Minibinder design against the B3 domain-containing protein At5g54067

Target sequence: MNYNDPLEPAMIITKVLSKSDIVGNVVLPKAEVMSVLTRMNVNDQDLLNGVEVQVDDIMEDDLYTVTLKVSGIDKPKYYFGTGWSTMKHSLDLSEGDVLKLYWSHLDNKFVVLNFQYSVLPLMIPV

Starting binder: NSFPRLNDEELFRFLQTLESKIEELEKEGEVLSEEELKLIFDKDYTILVFHQAKSSKDPELREFAEKVKEKFKSFKKKQKELRAALQ

The predicted pose of the binder on its target:
């Protein structure tokens, strides 16, 4: 099938990061992840084991590999496991920051949007 | 919920406009808030333009995109420094 139509949909995942997302693994919005999954051609068993995906920070020329996982079938939570700690630290992400990811179907990777407008790791005024 | 795929001519014109805006703001010496930068530059669209231009088969477009990307990064870094100096 021809997947390179000029109107290729932009599949976006947007998360306002919670404290638990920063301390542990980021939990991604289910509806938005499920929309992206329709383009990734992965099965539920692959997600239970973890699927490696690339996340491209175009502005800094940094490429991250993270594992997209699902916590179970009955009440599924979709999250980044392995690689998230490295990525969040390198992007200097904090609670309340907005993680915005565009899924590039043609390049088969996420592209980081919005990281330039995340809250700067400001020195807390003393 | 989709971003259009731009052709090489559209990418080039966007990059020229972006470069011109950066140069204008640098010449004026204006200090912008983070919210003003978001409004002027539409950062999501700008990142996607850089992404698409990086994949172009036209080496002149790829080179120009890298030049403008570095100008944009330098401009944002300078703006951050200027804002910090005002505090």
């Amino acid at each position: 099938m021809n997947y390179n139509d000029p109107l290729e949909p932009a599949m976006i995942i947007t998360k306002v990061l919670s404290k638990s997302d920063i301390v542990g693994n980021v939990v991604l919005p289910k509806a938005e992840v499920m929309s992206v999954l329709t383009r990734m051609n992965v099965n539920d068993q692959d997600l239970l084991n973890g699927v490696e995906v690339q996340v491209d920070d175009i502005m800094e020329d940094d490429l991250y590999t993270v594992t997209l996982k699902v916590s179970g079938i009955d009440k599924p939570k979709y999250y980044f496991g392995t690689g998230w700690s490295t990525m969040k630290h390198s992007l200097d992400l904090s609670e309340g920051d907005v993680l915005k990811l565009y899924w590039s179907h043609l390049d088969n990777k996420f592209v980081v949007l919005n990281f330039q407008y995340s809250v700067l790791p400001l020195m807390i005024p003393v | 919920n989709s971003f259009p795929r731009l052709n090489d001519e559209e990418l080039f014109r966007f990059l020229q406009t972006l470069e011109s805006k950066i140069e204008e703001l640098e010449k004026e010496g204006e200090v912008l808030s983070e919210e003003e930068l978001k409004l002027i530059f539409d950062k999501d669209y700008t990142i996607l333009v850089f992404h698409q231009a990086k994949s172009s088969k036209d080496p002149e477009l790829r080179e120009f995109a890298e030049k403008v990307k570095e100008k944009f990064k330098s401009f944002k870094k300078k703006q951050k420094e200027l804002r910090a100096a005002l505090q």

Every structure and binding outcome here comes from computation, and nothing has been measured.

1. The first variant makes D44->E in binder helix 3, and K73->E and K80->E in helix 4. D44 forms a salt bridge with target K100, touches L113 and hydrogen-bonds to the N114 backbone. K73 binds target M59 and pairs with E60, while K80 has no lasting contact. Under these mutations, predicted affinity moves sharply downward, and the starting design remains the incumbent, or best so far. No reliable complex emerges. Reversing the charge at 73 may set acid against acid beside target E60.

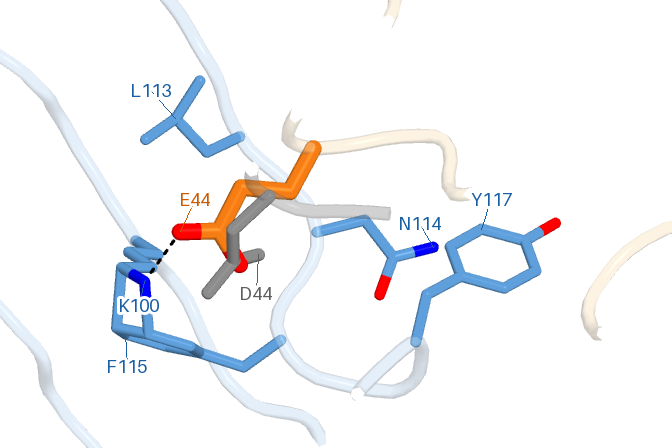
D44->E near target K100, L113 and N114, with the old side chain gray, the new one orange and target residues blue. Here and below, any dashes link polar atoms that lie close in one sampled model; the description keeps to bonds found in a majority of the models.

2. This variant combines K38->E in helix 2, D44->P and K80->M. K38 rests against target Y117, and D44 bridges to K100. With these in place, modelled binding is about the same as for the incumbent, which stays. The binder shifts, E38 and M80 find no regular partner, and P44 keeps only target L113. The salt bridge at 44 therefore seems dispensable here.

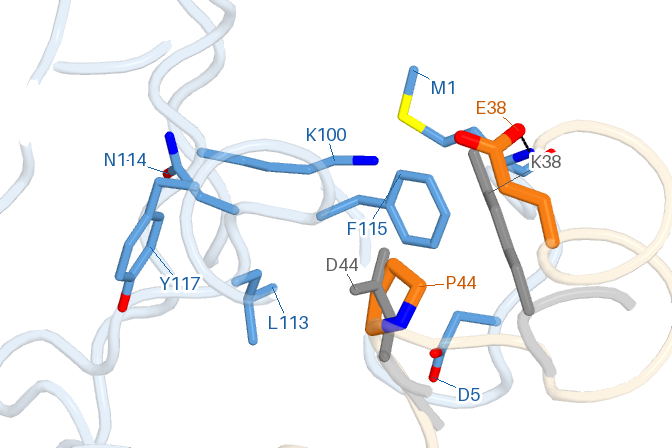
D44->P and K38->E near target K100, L113 and Y117.

3. The mutations are H51->R in helix 3 and K80->R. H51 lies against target I58, D107 and V111 and hydrogen-bonds to S104 and D107. Against the incumbent, the variant likely loses on binding by a wide margin. Its placement is uncertain. Since K80 has no stable contact, suspicion falls on R51, whose long, flexible chain may fit poorly where a ring sat.

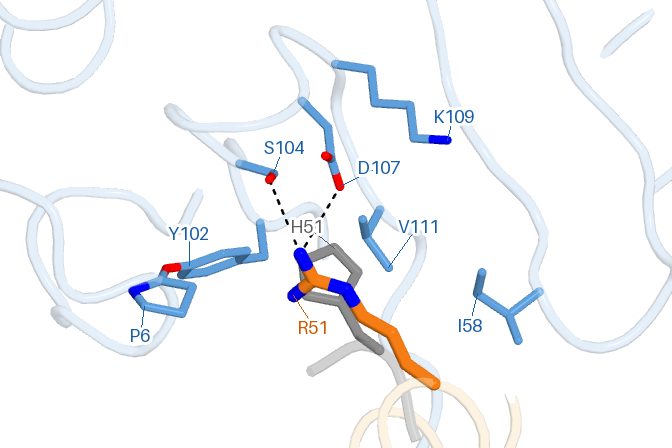
H51->R near target I58, S104, D107 and V111.

4. F3->V in the N-terminal loop joins D44->E and F72->L in helix 4. F3 grazes target E8, I12 and Y102, D44 pairs with K100, and F72 lies on M59. Under this set, computed affinity hardly moves, and the incumbent holds. In a shifted complex, V3 reaches target L7, E44 keeps the K100 bridge, and L72 only brushes M59. Binder K73 gains a bridge to target D61, while H51 loses its bond to D107. Because E44 is tolerated here, K73->E becomes the likelier cause in variant 1.

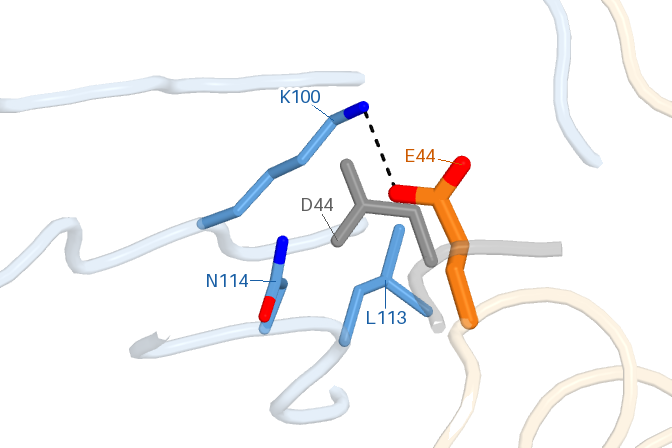
D44->E beside target K100, L113 and N114.

5. Next come R5->N in the N-terminal loop and I47->Y in helix 3. R5 touches target L106, and I47 nestles among M59, L113 and F115. With both in place, predicted binding is far weaker than for the incumbent. The model finds no convincing arrangement. A large ring with a polar tip may not fit that hydrophobic cluster, though the two mutations are not separated.

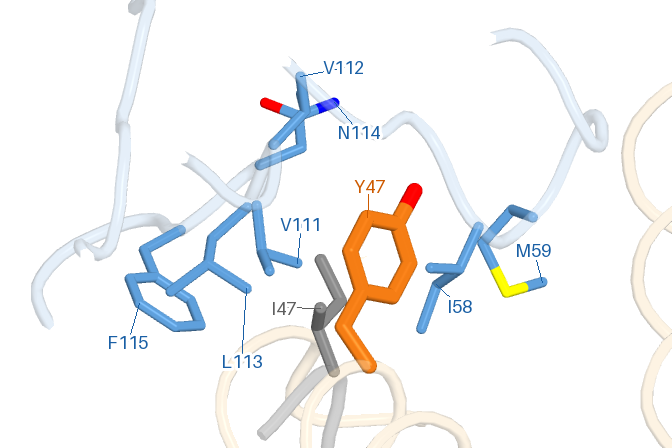
I47->Y among target M59, L113 and F115.

6. This variant carries K38->E, D44->N and, in helix 3, F50->Y. The old residues contact target Y117, K100 and M59, respectively. Against the incumbent, it likely loses heavily on binding. There is no dependable complex to inspect. Variant 2 tolerated both E38 and a neutral residue at 44, which suggests that the added hydroxyl at 50 is unwelcome near target M59.

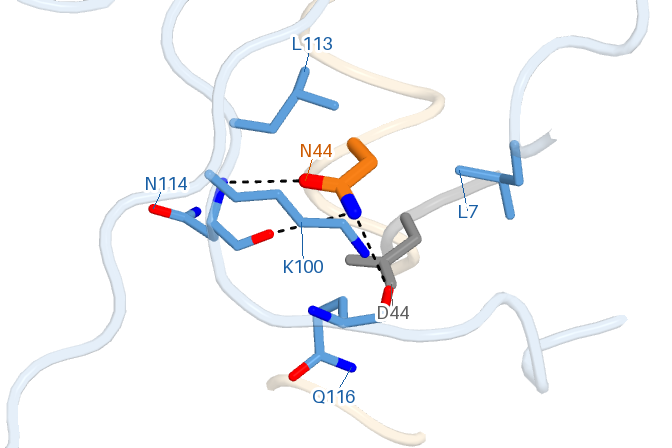
D44->N near target K100, L113 and N114.

7. Here N1->D at the terminus and L37->I in helix 2 accompany I47->V. N1 skims target P9 and A10, L37 has no consistent contact, and I47 meets M59, L113 and F115. Under these mutations, predicted affinity moves downward, and the incumbent stands. The binder's position is unresolved. Valine is one carbon smaller and may underfill the cluster, so with variant 5 this hints at a narrow size preference at 47.

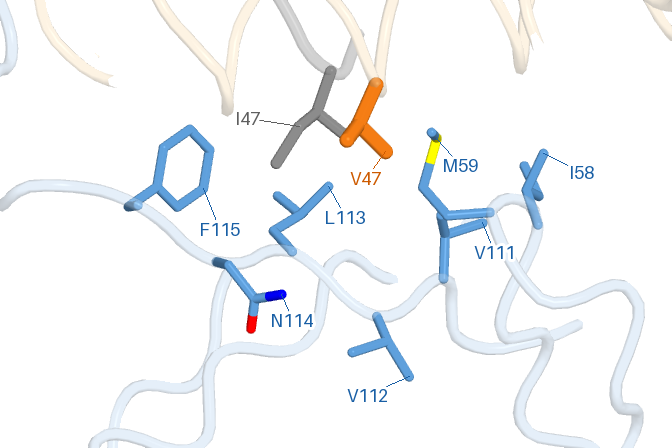
I47->V among target M59, L113 and F115.

8. The variant makes F41->V in the loop before helix 3, K43->W in that helix and K69->E in helix 4. F41 has no lasting target contact, and K43 grazes target N114, Q116 and Y117. K69 touches target I58 and M59, bonds to the I58 backbone and pairs with D61. With these in place, computed binding is much weaker than for the incumbent. No trustworthy complex results. Binder E66 and E70 already lie near target D61, so another acid plausibly adds repulsion while removing the bridge.

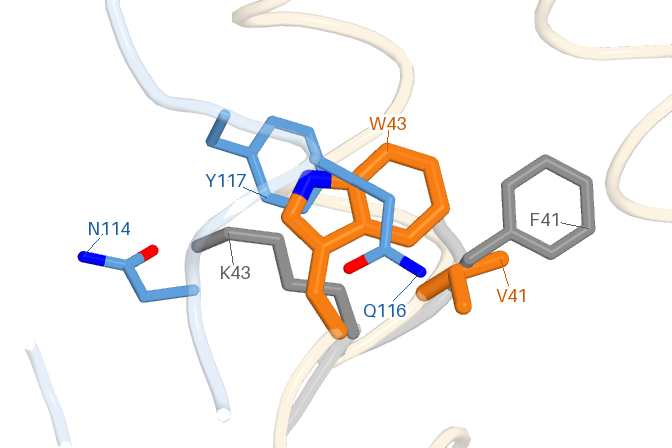
K43->W and F41->V, overlaid on the incumbent's pose, near target N114, Q116 and Y117.

9. F3->M, D44->Y and F50->A come together. F3 meets the target only lightly, D44 contacts target K100, L113 and N114, and F50 covers M59. Against the incumbent, the set likely loses on binding by a large margin. The docking is uncertain. Alanine would remove packing against M59, and tyrosine may crowd the site at 44. Either could account for the result.

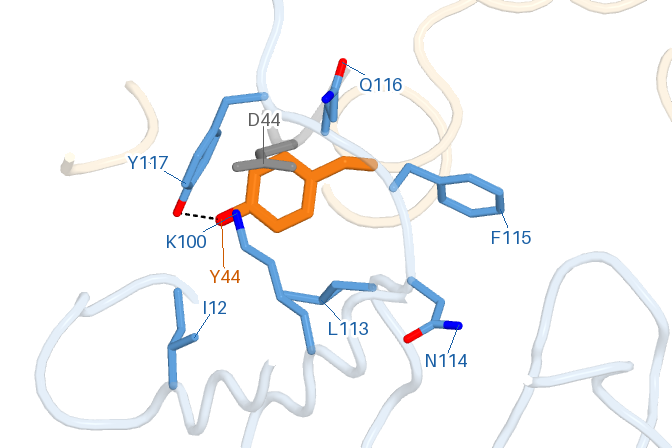
D44->Y near target K100, L113 and N114.

10. The mutations are R5->E, E34->R in helix 2 and F72->M. R5 touches target L106, E34 brushes Y117 and S118, and F72 sits on M59. Under them, modelled affinity is essentially unchanged, and the incumbent stays. The binder repositions, with E5 and R34 free of regular contacts and M72 still on target M59. Binder K69 and K73 leave M59, perhaps offset by new bonds from K73 to target D61 and from the D42 backbone to target N114. Tolerance at 5 points back to I47->Y in variant 5.

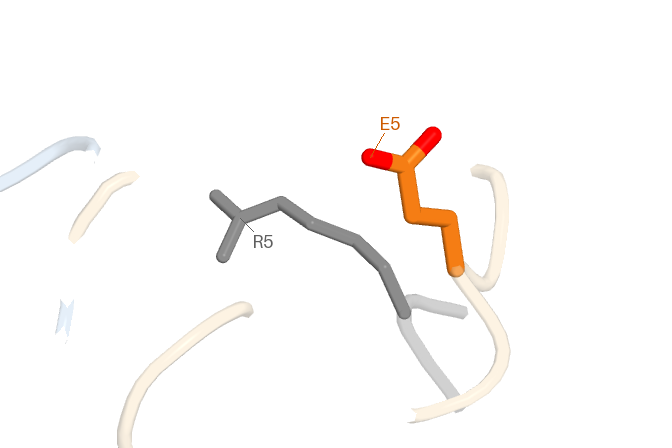
R5->E, with the old binder overlaid on the new pose and no target residue close enough to draw.

11. L48->S in helix 3 is combined with K69->E and F72->M. L48 lies against target Y102 and L113, K69 pairs with D61, and F72 touches M59. With these in place, predicted binding is far weaker than for the incumbent. No clear binding mode appears. M72 was tolerated before, so the likelier causes are the repeated charge reversal at 69 and a small polar serine facing a hydrophobic patch.

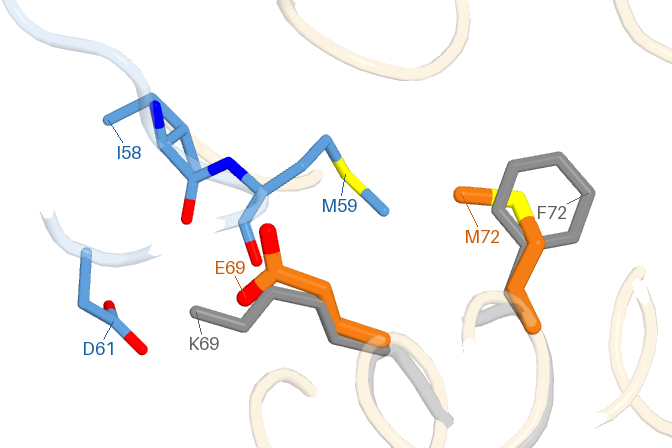
K69->E and F72->M, overlaid on the incumbent's pose, near target I58, M59 and D61.

12. This variant makes F3->Y, H51->Y and K80->A. F3 and K80 have little contact, while H51 hydrogen-bonds to target S104 and D107. Against the incumbent, it likely wins on binding, and all three mutations carry forward. In a shifted complex, Y51 keeps both hydrogen bonds and presses against target S104, K109 and V111. Y3 packs against target L7 and bonds to it backbone to backbone, while A80 grazes V119 and L120. A larger ring that still hydrogen-bonds plausibly suits position 51, but the credit cannot be divided.

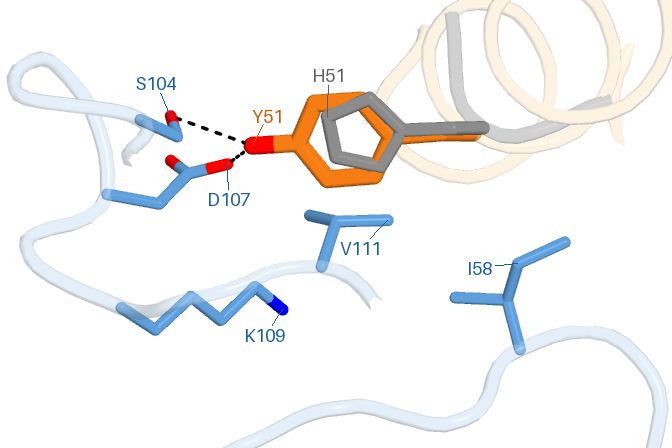
H51->Y among target S104, D107, K109 and V111.

13. R5->K and N7->S in the N-terminal loop accompany K73->E. In the new incumbent, R5 touches target Y3, N7 skims N2, and K73 binds M59 and E60. Under these mutations, predicted affinity moves steeply downward. The complex is poorly defined. The loop changes are mild and K73->E is shared with variant 1, strengthening the inference that the acidic E60 and D61 disfavor glutamate here.

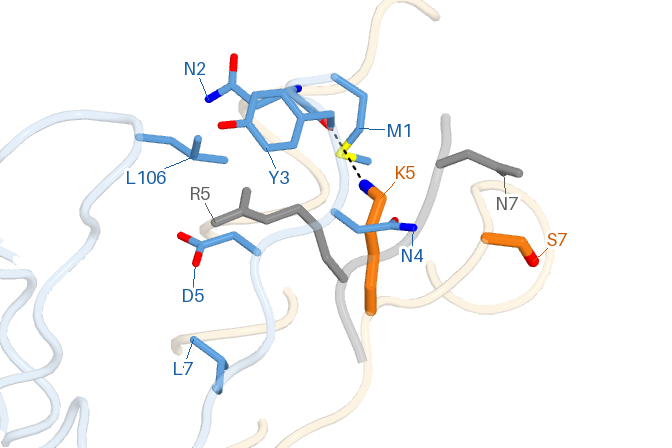
R5->K and N7->S near target N2, Y3 and L106.

14. The variant combines N7->S, K43->Y and Y51->P. N7 brushes target N2, K43 now hydrogen-bonds to N114 and the F115 backbone, and Y51 bonds to S104 and D107. With these in place, modelled binding is much weaker than for the incumbent. No credible placement is found. Proline cannot make the ring's hydrogen bonds and may distort helix 3, making it the leading suspect.

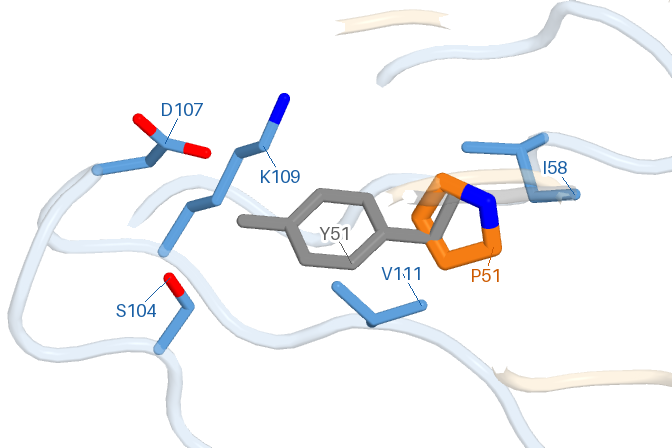
Y51->P, overlaid on the incumbent's pose, near target S104, D107, K109 and V111.

15. N1->Q is paired with K43->F. N1 grazes target P9, and K43 bonds to N114 and F115. Against the incumbent, the pair likely wins on binding and is carried forward. Q1 still only grazes P9, F43 has no persistent partner, and binder R5 leaves target Y3. These contacts do not explain the gain. They do suggest that the hydrogen bonds at 43 are expendable, and that an aromatic there need not explain variants 8 and 14.

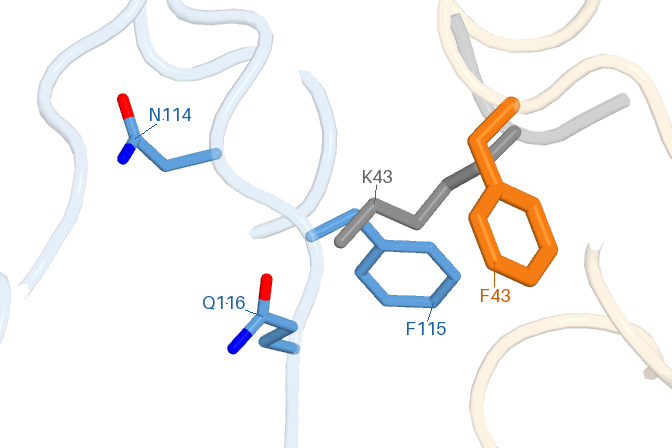
K43->F near target N114, F115 and Q116.

16. The mutations are Y3->F, Q52->R in helix 3 and K76->M in helix 4. Y3 packs and bonds with target L7, Q52 brushes L7, and K76 lies on F115 and Y117. Under this set, computed affinity moves upward, giving a new incumbent. The binder shifts: F3 stays on L7 without the backbone bond, R52 has no regular contact, and M76 rests on F115. Binder E81 reaches target V119, while K54 loses a bridge to target D56. Uncharged methionine may suit F115 better than lysine does, though its effect is not isolated.

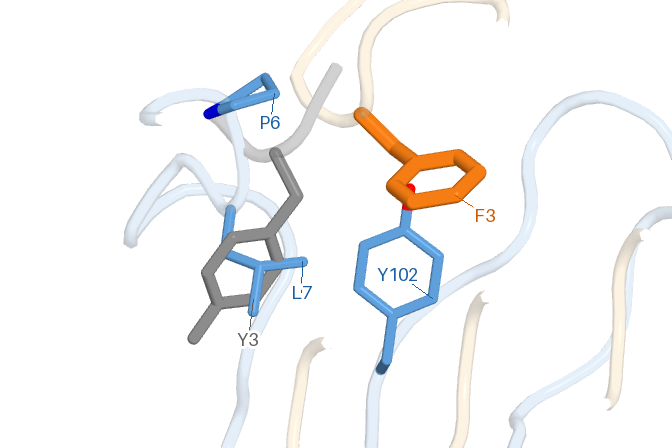
Y3->F near target P6, L7 and Y102, with the old binder overlaid on the new pose.

17. L48->I comes with A65->G in helix 4. L48 contacts target Y102, V111 and L113, and A65 has no stable contact. With both in place, predicted binding is about the same as for the incumbent, which is retained. I48 keeps only Y102 and G65 has no partner. As the binder moves, its Q1 and F3 gain backbone bonds to target A10 and E8, respectively, which may compensate for the lost packing.

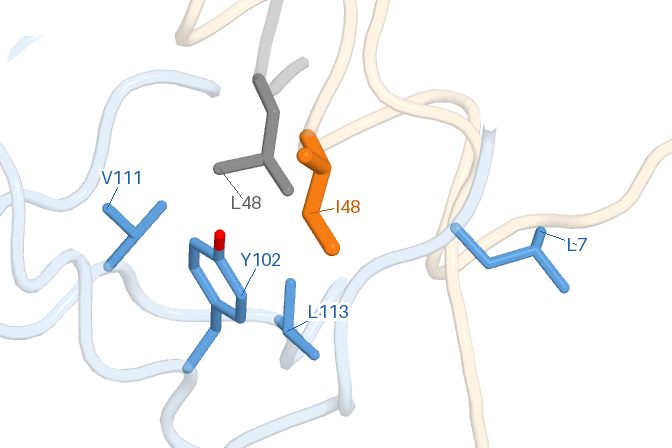
L48->I near target Y102, V111 and L113.

18. This variant makes F3->Y, D42->E in the loop before helix 3, and A80->P. These binder residues touch target L7, Y3 and Y117, respectively. Against the incumbent, it likely loses on binding and is not kept. In a shifted complex, binder Y3 stays on L7, E42 loses its contact, and P80 meets target S118. Tyrosine at 3 was present in earlier incumbents, so the lost contact at 42 or proline disturbing helix 4 seems the likelier cause.

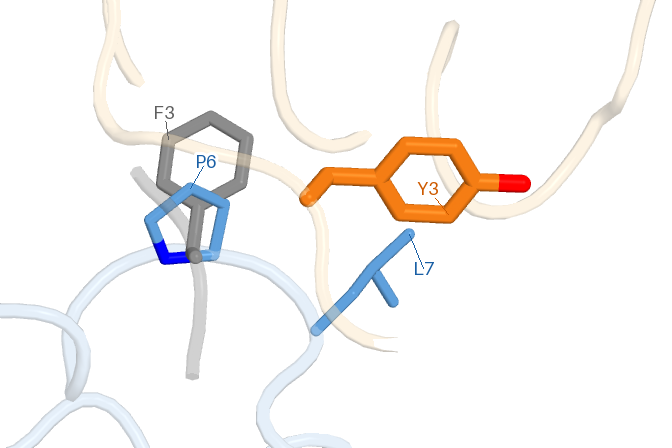
F3->Y near target P6 and L7, with the old binder overlaid on the new pose.

The best design overall is variant 16, which carries N1->Q, K43->F, H51->Y, Q52->R, K76->M and K80->A. It has a confidently modelled interface and is predicted to bind far better than the start.

Final binder: QSFPRLNDEELFRFLQTLESKIEELEKEGEVLSEEELKLIFDFDYTILVFYRAKSSKDPELREFAEKVKEKFKSFMKKQAELRAALQ

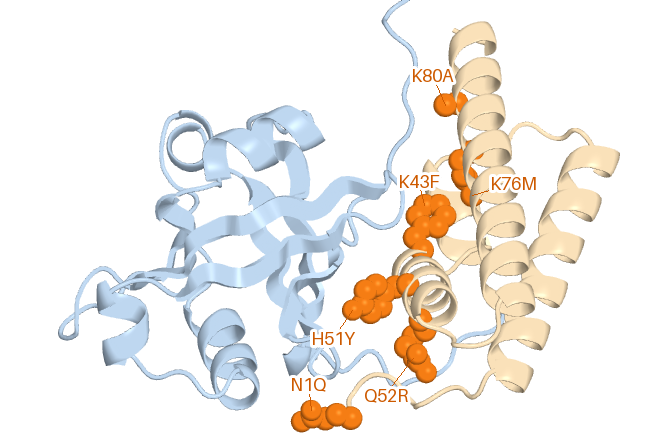
The whole final complex, with the target pale blue, the binder pale orange and side chains that differ from the start as orange spheres.

The predictions favor a binder whose helices 3 and 4 cover the target's hydrophobic M59, Y102, V111, L113 and F115. On the binder, that means isoleucine at 47, leucine or isoleucine at 48, phenylalanine at 50, and nonpolar side chains at 72 and 76. Position 51 favors a hydrogen-bonding ring that reaches target S104 and D107, with tyrosine in the best designs. Lysines at 69 and 73 complement target E60 and D61. Binder positions 3, 5, 43 and 44 appear more forgiving.

The predictions argue against acids at 69 or 73, resizing 47, serine at 48, tyrosine or alanine at 50, arginine or proline at 51, and possibly proline at 80. Every variant changes several residues, so these preferences are inferences, firmest where they recur.